Researcher: The target is a sulfurtransferase, with this sequence: MADILGAKVDEEGFLVDLGDWSKEIAEQMAKDDDVSLSEEHWDVINFLREYFEEYQIAPAVRVLTKAIAKRMGKDKGNSKYLYSLFPYGPGKQGCRFAGLPKPTGCI

The starting minibinder is: SMRRYVERLEELIEEAKTRPLEEVMREAYEVLEEGRRRYGGVFSELLSNIRYFLREEEKFGFSNSEDDREDFRGFLEATVLMIEEAMQ

A model of the two together, with the target as the first chain:
């Protein structure tokens, strides 16, 4: 059983208790993946947290892509942009950094 | 070297302009699977990405719309960049 800054995580690095999330935890998770969180990363992370607060479900990558295109424009709502920010998957990696559960349809 | 996988994926990116996208993406999957068998590392994560991508597309059905062609090519372009970064 691993932890990150005192919060428990599962085998894939997702928070066990979503209420433990903080920006410091997100930055540490990103650092462990060799990702430095930029403002562009935070735009996506904050979007994911807002999405989950409203719908109570972590979006799959195709849903996320379309939702970001609608809100932020197609120049950011596309696979090339999102996978360049989250090389291990904007749905999976993005939700982990956002302190959300593993996305539906992700194994 | 890993460059042969980059070159093959770049060919598939160009082919995605006209070929059925399902065929292109399944061939891309095979390229990444061979890369994983030979090099592991970055290819394991990229294989996971494309496997997830394919599962999502099977749920919605593959389309060959221009929007999908642009998005699938973008996905493969990001994949190439990750391999190129691992080569440095």
């Amino acid at each position: 059983m691993a932890d990150i800054l005192g919060a428990k995580v599962d085998e894939e690095g997702f928070l066990v208790d979503l209420g433990d999330w903080s920006k410091e935890i997100a930055e540490q998770m990103a650092k462990d993946d060799d990702v430095s969180l930029s403002e562009e990363h935070w735009d996506v992370i904050n979007f994911l947290r807002e999405y989950f607060e409203e719908y109570q479900i972590a979006p799959a990558v195709r849903v996320l892509t379309k939702a970001i295109a609608k809100r932020m424009g197609k120049d950011k709502g596309n696979s090339k942009y999102l996978y360049s920010l989250f090389p291990y998957g904007p749905g999976k990696q993005g939700c982990r950094f956002a302190g959300l559960p593993k996305p539906t349809g992700c194994i | 070297s890993m460059r042969r996988y980059v070159e093959r994926l770049e060919e598939l990116i160009e082919e995605a302009k006209t070929r059925p996208l399902e065929e292109v993406m399944r061939e891309a999957y095979e390229v990444l699977e061979e890369g994983r068998r030979r090099y592991g590392g970055v290819f394991s994560e990229l294989l996971s990405n494309i496997r997830y991508f394919l599962r999502e597309e099977e749920k919605f059905g593959f389309s060959n719309s221009e929007d999908d062609r642009e998005d699938f090519r973008g996905f493969l372009e990001a994949t190439v960049l990750m391999i190129e970064e691992a080569m440095q």

Modeller: Every structure and binding outcome here is computed, and none is measured.

Researcher: The first design carries p.Gly74Ser in binder helix 4, where glycine grazes target Lys80. What is the predicted consequence for target engagement?

Modeller: Probably weaker engagement than the start. The variant has no reliable placement on the target, perhaps because this spot has little room for a side chain.

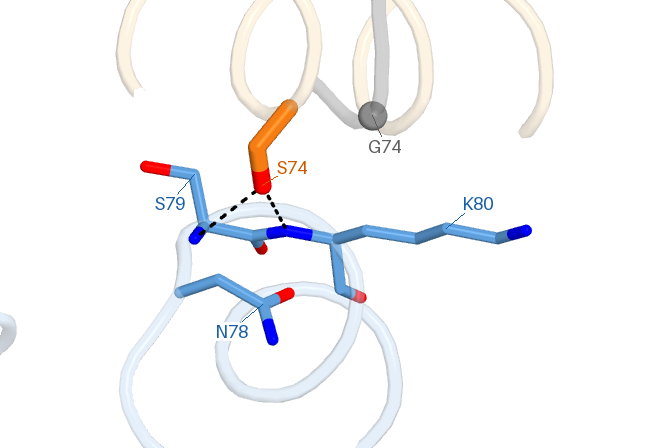
Binder p.Gly74Ser, with the old residue gray and the new orange, beside target Asn78, Ser79 and Lys80 in blue. These views use one predicted model apiece and draw its polar contacts as dashes; the discussion ignores those that don't recur across predictions.

Researcher: Binder Asp67, in helix 4, forms a salt bridge with target Lys74. Does p.Asp67Ile undermine what the running best already does well?

Modeller: Yes, predicted binding weakens, and no dependable complex emerges. Isoleucine has no charge to offer the lysine, so losing that pairing is the likely cost.

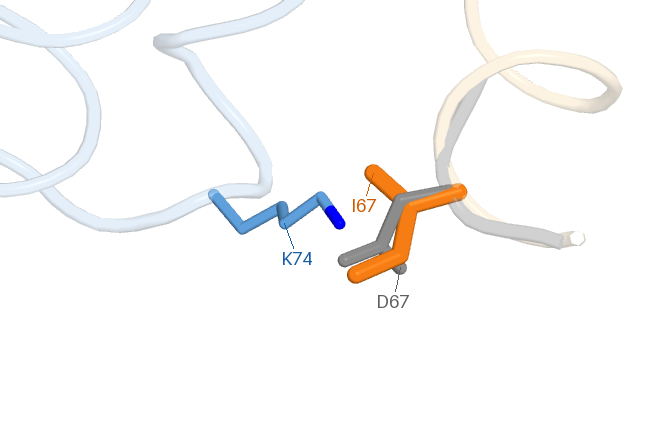
Binder p.Asp67Ile near target Lys74, with the variant overlaid on the earlier pose.

Researcher: Binder Phe60, in helix 3, brushes target Arg62. Does p.Phe60Glu retain, exceed or fall short of the running best's binding?

Modeller: It is predicted to fall short, and its position is uncertain. Glutamate could in principle pair with arginine, but the ring may supply packing that a charge cannot replace.

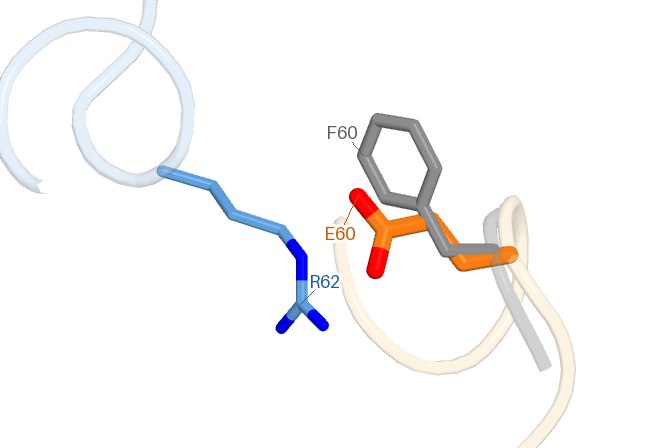
Binder p.Phe60Glu near target Arg62, superimposed on the earlier pose.

Researcher: Binder Asn49 in helix 3 and Phe75 in helix 4 both rest against target Tyr83, and the asparagine hydrogen-bonds to the backbone of target Pro87. Predict the consequence of p.Asn49Val with p.Phe75Met.

Modeller: Probably weaker engagement, without a clear binding arrangement. Valine's side chain cannot make that hydrogen bond and methionine lacks the ring, so either or both could be responsible.

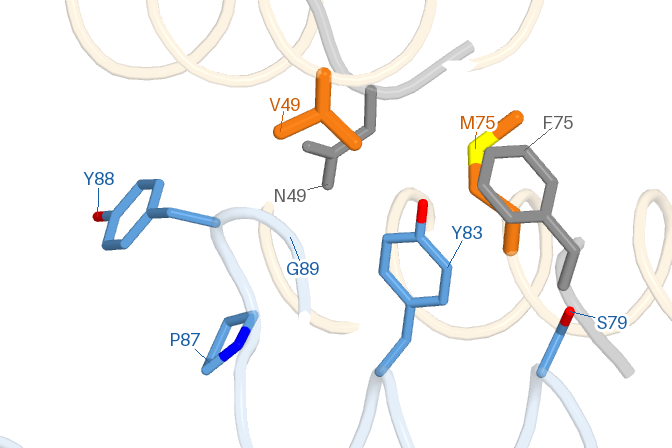
Binder p.Asn49Val and p.Phe75Met with target Ser79, Tyr83, Pro87 and Tyr88.

Researcher: Binder Tyr52, in helix 3, contacts target Ala60, Val61, Gly105 and Cys106, and hydrogen-bonds to that valine's backbone. Does p.Tyr52Leu, together with p.Gly74Gln beside target Lys80, undermine the running best?

Modeller: Yes, in the prediction it does, leaving no trustworthy pose. Glutamine may crowd the glycine site, but its effect cannot be separated from the leucine's.

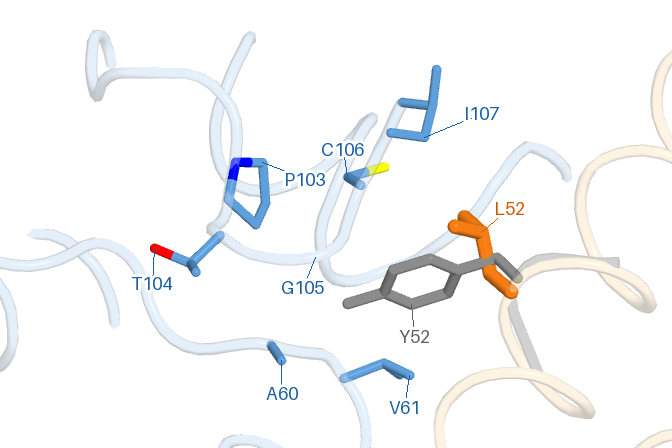
Binder p.Tyr52Leu overlaid on the earlier pose, near target Ala60, Val61, Gly105 and Cys106.

Researcher: On its own, p.Asn49Lys replaces the binder asparagine that meets target Tyr83 and Pro87. How does it compare with the running best?

Modeller: Predicted binding falls far short, with no convincing placement. A long, charged side chain probably fits badly where a short amide reaches the target backbone.

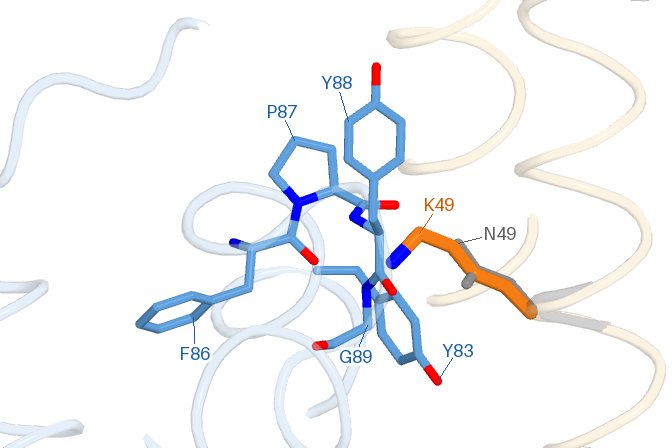
Binder p.Asn49Lys laid over the earlier pose, near target Tyr83, Pro87 and Tyr88.

Researcher: With p.Gly74Asp, an acid replaces the binder glycine that skims target Lys80. What happens to engagement?

Modeller: It probably weakens. There is no reliable complex to show a salt bridge. Every replacement tried here belongs to a poorer design, which suggests that space matters more than charge.

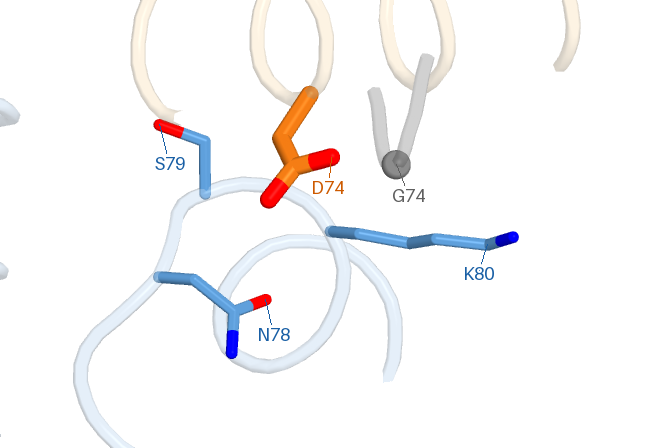
Binder p.Gly74Asp beside target Asn78, Ser79 and Lys80.

Researcher: In helix 3, binder Glu45 lies against target Tyr88, while binder Tyr52 spans the patch around target Val61 and Cys106. Does p.Glu45Ile with p.Tyr52Met undermine the running best, which is still the start?

Modeller: No, it builds on it in the prediction, and both substitutions carry forward. Binder Ile45 keeps the contact with target Tyr88, while binder Met52 makes no lasting contact. A nonpolar side chain may suit the aromatic ring better than glutamate, though neither substitution can be credited alone.

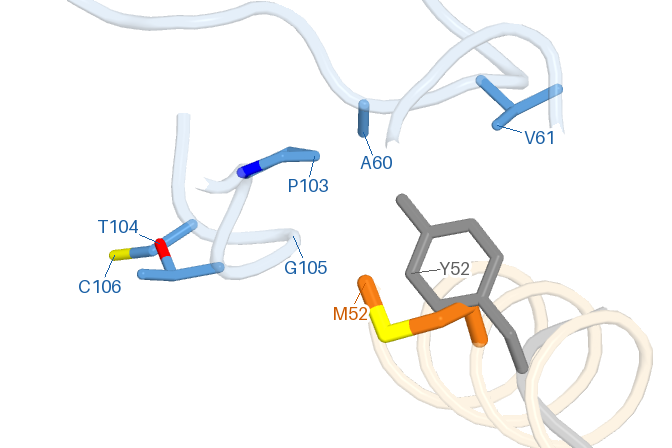
Binder p.Tyr52Met with target Ala60, Val61, Gly105 and Cys106.

Researcher: Binder Gly61 sits in a loop, just within reach of target Arg62. Does p.Gly61Ser retain, exceed or fall short of the new running best's binding?

Modeller: It is expected to fall short. Serine finds no consistent partner, although binder Met52 now meets target Cys106. These contacts do not readily explain the decline.

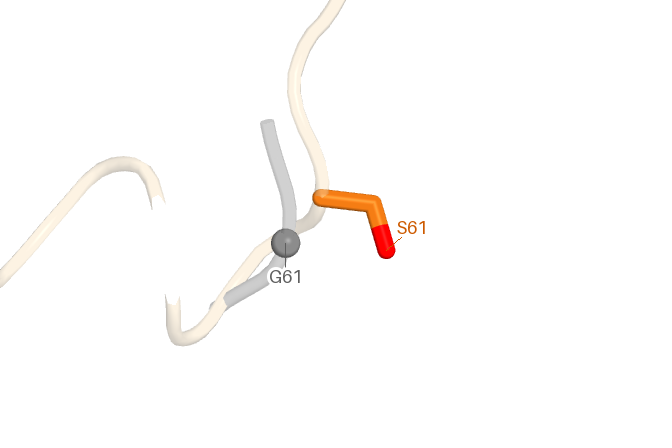
Binder p.Gly61Ser, with no target residue close enough to draw.

Researcher: Binder Asn49 still engages target Tyr83 and Pro87, and binder Glu77, in helix 4, forms a salt bridge with target Lys80. Predict the consequence of p.Asn49Met with p.Glu77Ala.

Modeller: Probably much weaker engagement, with the pose unresolved. The new side chains can supply neither the hydrogen bond nor the salt bridge, and each loss may contribute.

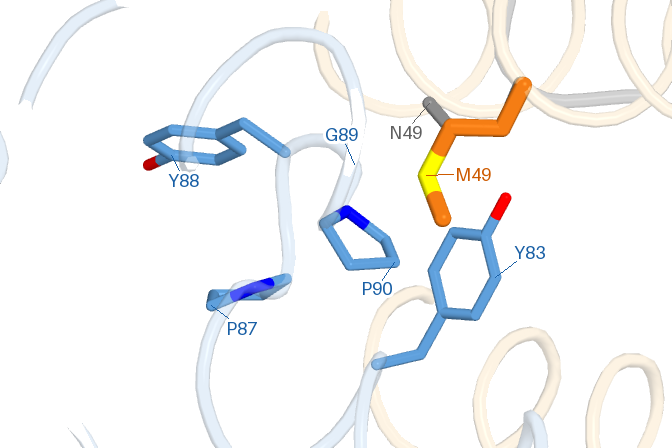
Binder p.Asn49Met superimposed on the earlier pose, near target Tyr83, Pro87 and Tyr88.

Researcher: Back at the binder loop glycine that grazes target Arg62, does p.Gly61Pro undermine the running best?

Modeller: No, its predicted binding keeps pace, but it is not carried forward. Binder Pro61 and Phe62 settle against target Arg62, binder Asp71 gains a salt bridge to it, and binder Phe53 meets target Val61. Meanwhile, binder Glu56 loses its contact with target Ala60 and its hydrogen bonds to the backbones of target Val61 and Arg62. The gains and losses plausibly cancel.

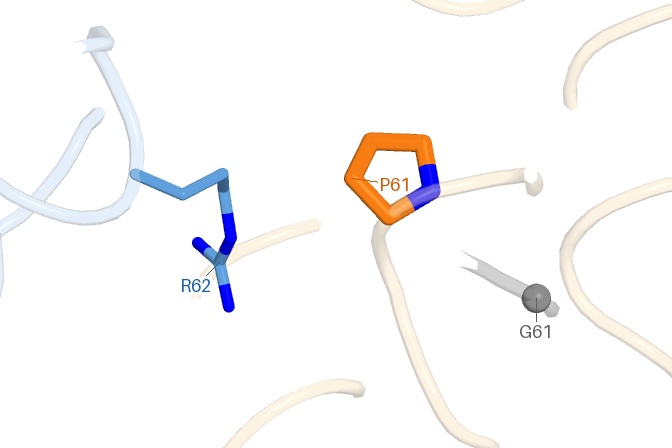
Binder p.Gly61Pro near target Arg62, with the old binder overlaid on the new pose.

Researcher: And p.Gly61Asp, at that same light contact with target Arg62: does it match, exceed or fall short of the running best?

Modeller: It falls short in the prediction, and aspartate makes no sustained target contact. Like serine, it may alter the loop without the compensating packing that proline brings.

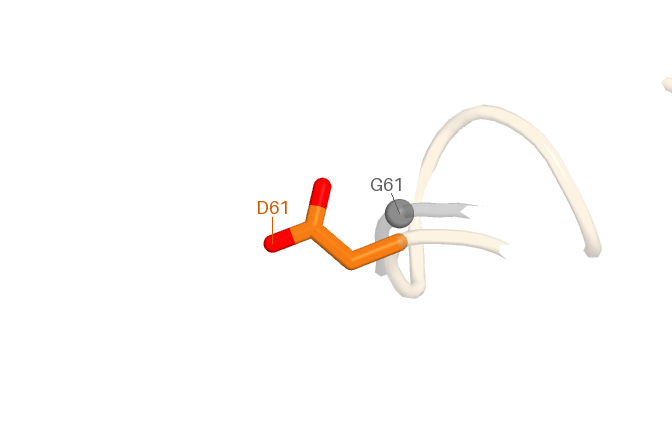
Binder p.Gly61Asp, with no target residue near enough to show.

Researcher: Binder Phe75 leans on target Tyr83 from helix 4. Predict the consequence of p.Phe75Trp.

Modeller: Probably much weaker engagement, and no credible docking arrangement. Tryptophan remains aromatic, so its larger double ring is the likely problem in a closely fitted site.

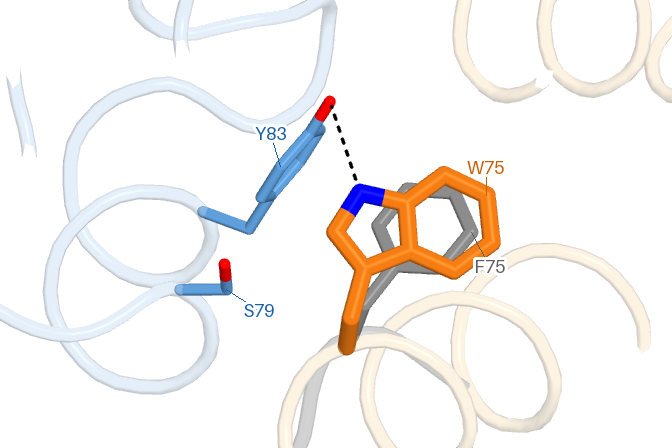
Binder p.Phe75Trp with target Ser79 and Tyr83.

Researcher: In the running best, binder Phe60 rests against target Arg62. Does p.Phe60Pro undermine that design?

Modeller: Yes, modelled binding weakens. Proline holds no steady contact, and binder Glu56 loses its hydrogen bond to the backbone of target Arg62. As with glutamate here, removing the ring probably costs packing, and proline may also distort the end of helix 3.

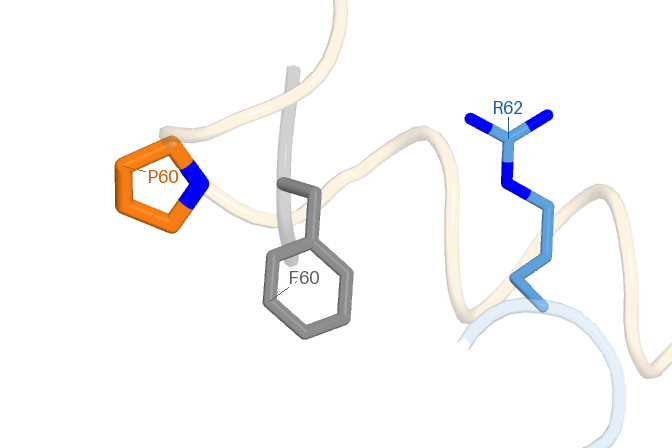
Binder p.Phe60Pro beside target Arg62.

Researcher: Binder Met82, in helix 4, contacts target Pro87 and Tyr88. Does p.Met82Lys retain, exceed or fall short of the running best's binding?

Modeller: It is predicted to exceed it, and becomes the running best. Lysine keeps only the contact with target Pro87, while binder Met52 gains one with target Cys106. Lysine's carbon chain may pack while its charged tip stays in water, but the contacts alone do not explain the gain.

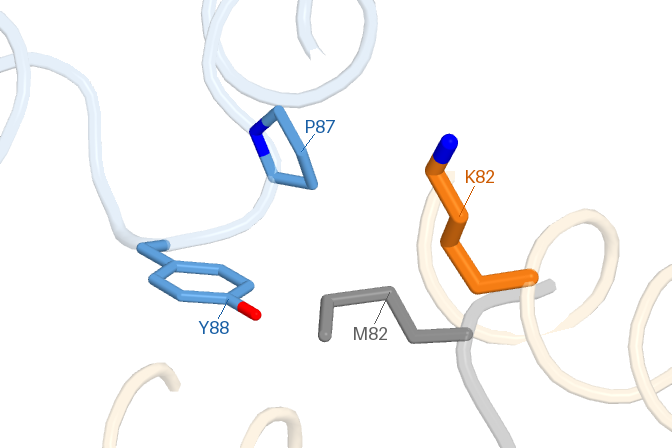
Binder p.Met82Lys with target Pro87 and Tyr88.

Researcher: Binder Asp71, in helix 4, hydrogen-bonds to both the backbone and side chain of target Ser79. What does p.Asp71Ser do to engagement?

Modeller: It probably weakens it greatly, and the binder cannot be placed with confidence. Serine is shorter and uncharged, and is unlikely to reproduce both of the carboxylate's bonds.

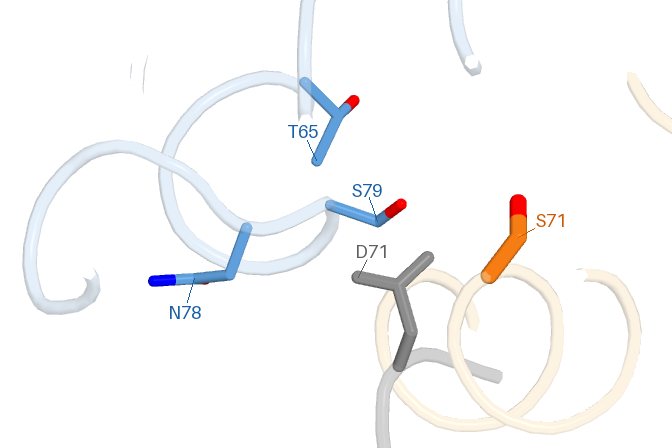
Binder p.Asp71Ser with target Thr65, Asn78 and Ser79.

Researcher: Binder Met52, in helix 3, now touches target Cys106. Does p.Met52Asp undermine what the running best does well?

Modeller: No, it builds on it with a large predicted gain, and is kept. Binder Asp52 forms a salt bridge with target Lys92, which also gains a hydrogen bond with binder Ser48. Binder Glu56 adds packing against target Arg62 but loses its hydrogen bond to the backbone of target Val61, and binder Phe60 reaches target Val63. The likely advantage is a charge pairing that tyrosine, leucine and methionine cannot offer.

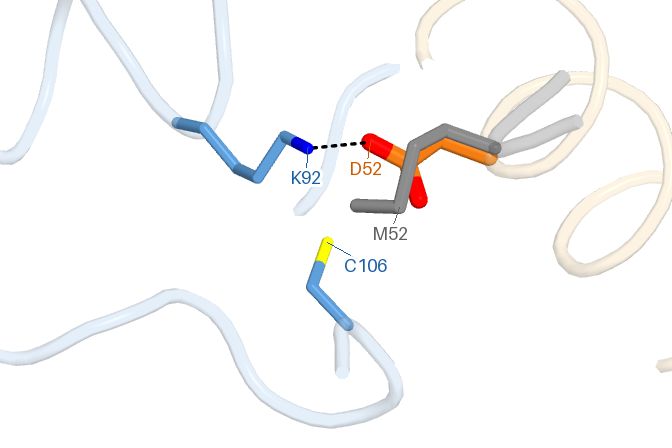
Binder p.Met52Asp with target Lys92 and Cys106.

Researcher: Which design ranks best overall?

Modeller: The one carrying p.Glu45Ile, p.Tyr52Asp and p.Met82Lys relative to the start. Its predicted binding is far better than the start's, and its interface is confidently modelled. Its sequence is: SMRRYVERLEELIEEAKTRPLEEVMREAYEVLEEGRRRYGGVFSILLSNIRDFLREEEKFGFSNSEDDREDFRGFLEATVLKIEEAMQ

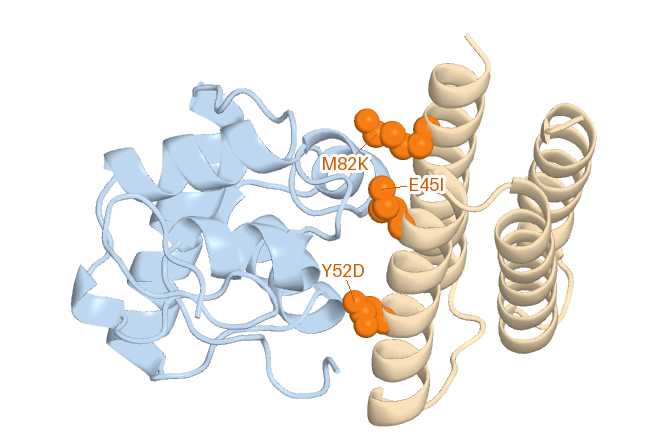
The whole final complex, with the target pale blue, the binder pale orange and the side chains that differ from the start as orange spheres.

Researcher: What does this target want from a binder?

Modeller: The predictions favor acidic side chains on helices 3 and 4 that reach the target's basic residues. Binder Asp52 pairs with target Lys92, binder Glu57 and Asp68 with target Arg62, binder Asp67 with target Lys74, and binder Glu77 with target Lys80. They also favor short, well-placed hydrogen-bonding groups: binder Asn49 for the backbone of target Pro87, and binder Asp71 for target Ser79.

For packing, they favor binder Phe75 against target Tyr83 and binder Phe60 against target Arg62 and Val63, with binder Lys82 alongside target Pro87. Binder Ile45 appears to suit target Tyr88, though its support comes only from a paired substitution.

On the binder, the predictions argue against adding a side chain at Gly74, enlarging Phe75, removing the ring of Phe60, replacing Asn49, Asp67 or Asp71, or putting serine or aspartate at Gly61. A nearby positive charge is not enough to justify an acid: those at binder positions 60, 61 and 74 all lower predicted binding, whereas the one at 52 forms a modelled salt bridge and raises it greatly.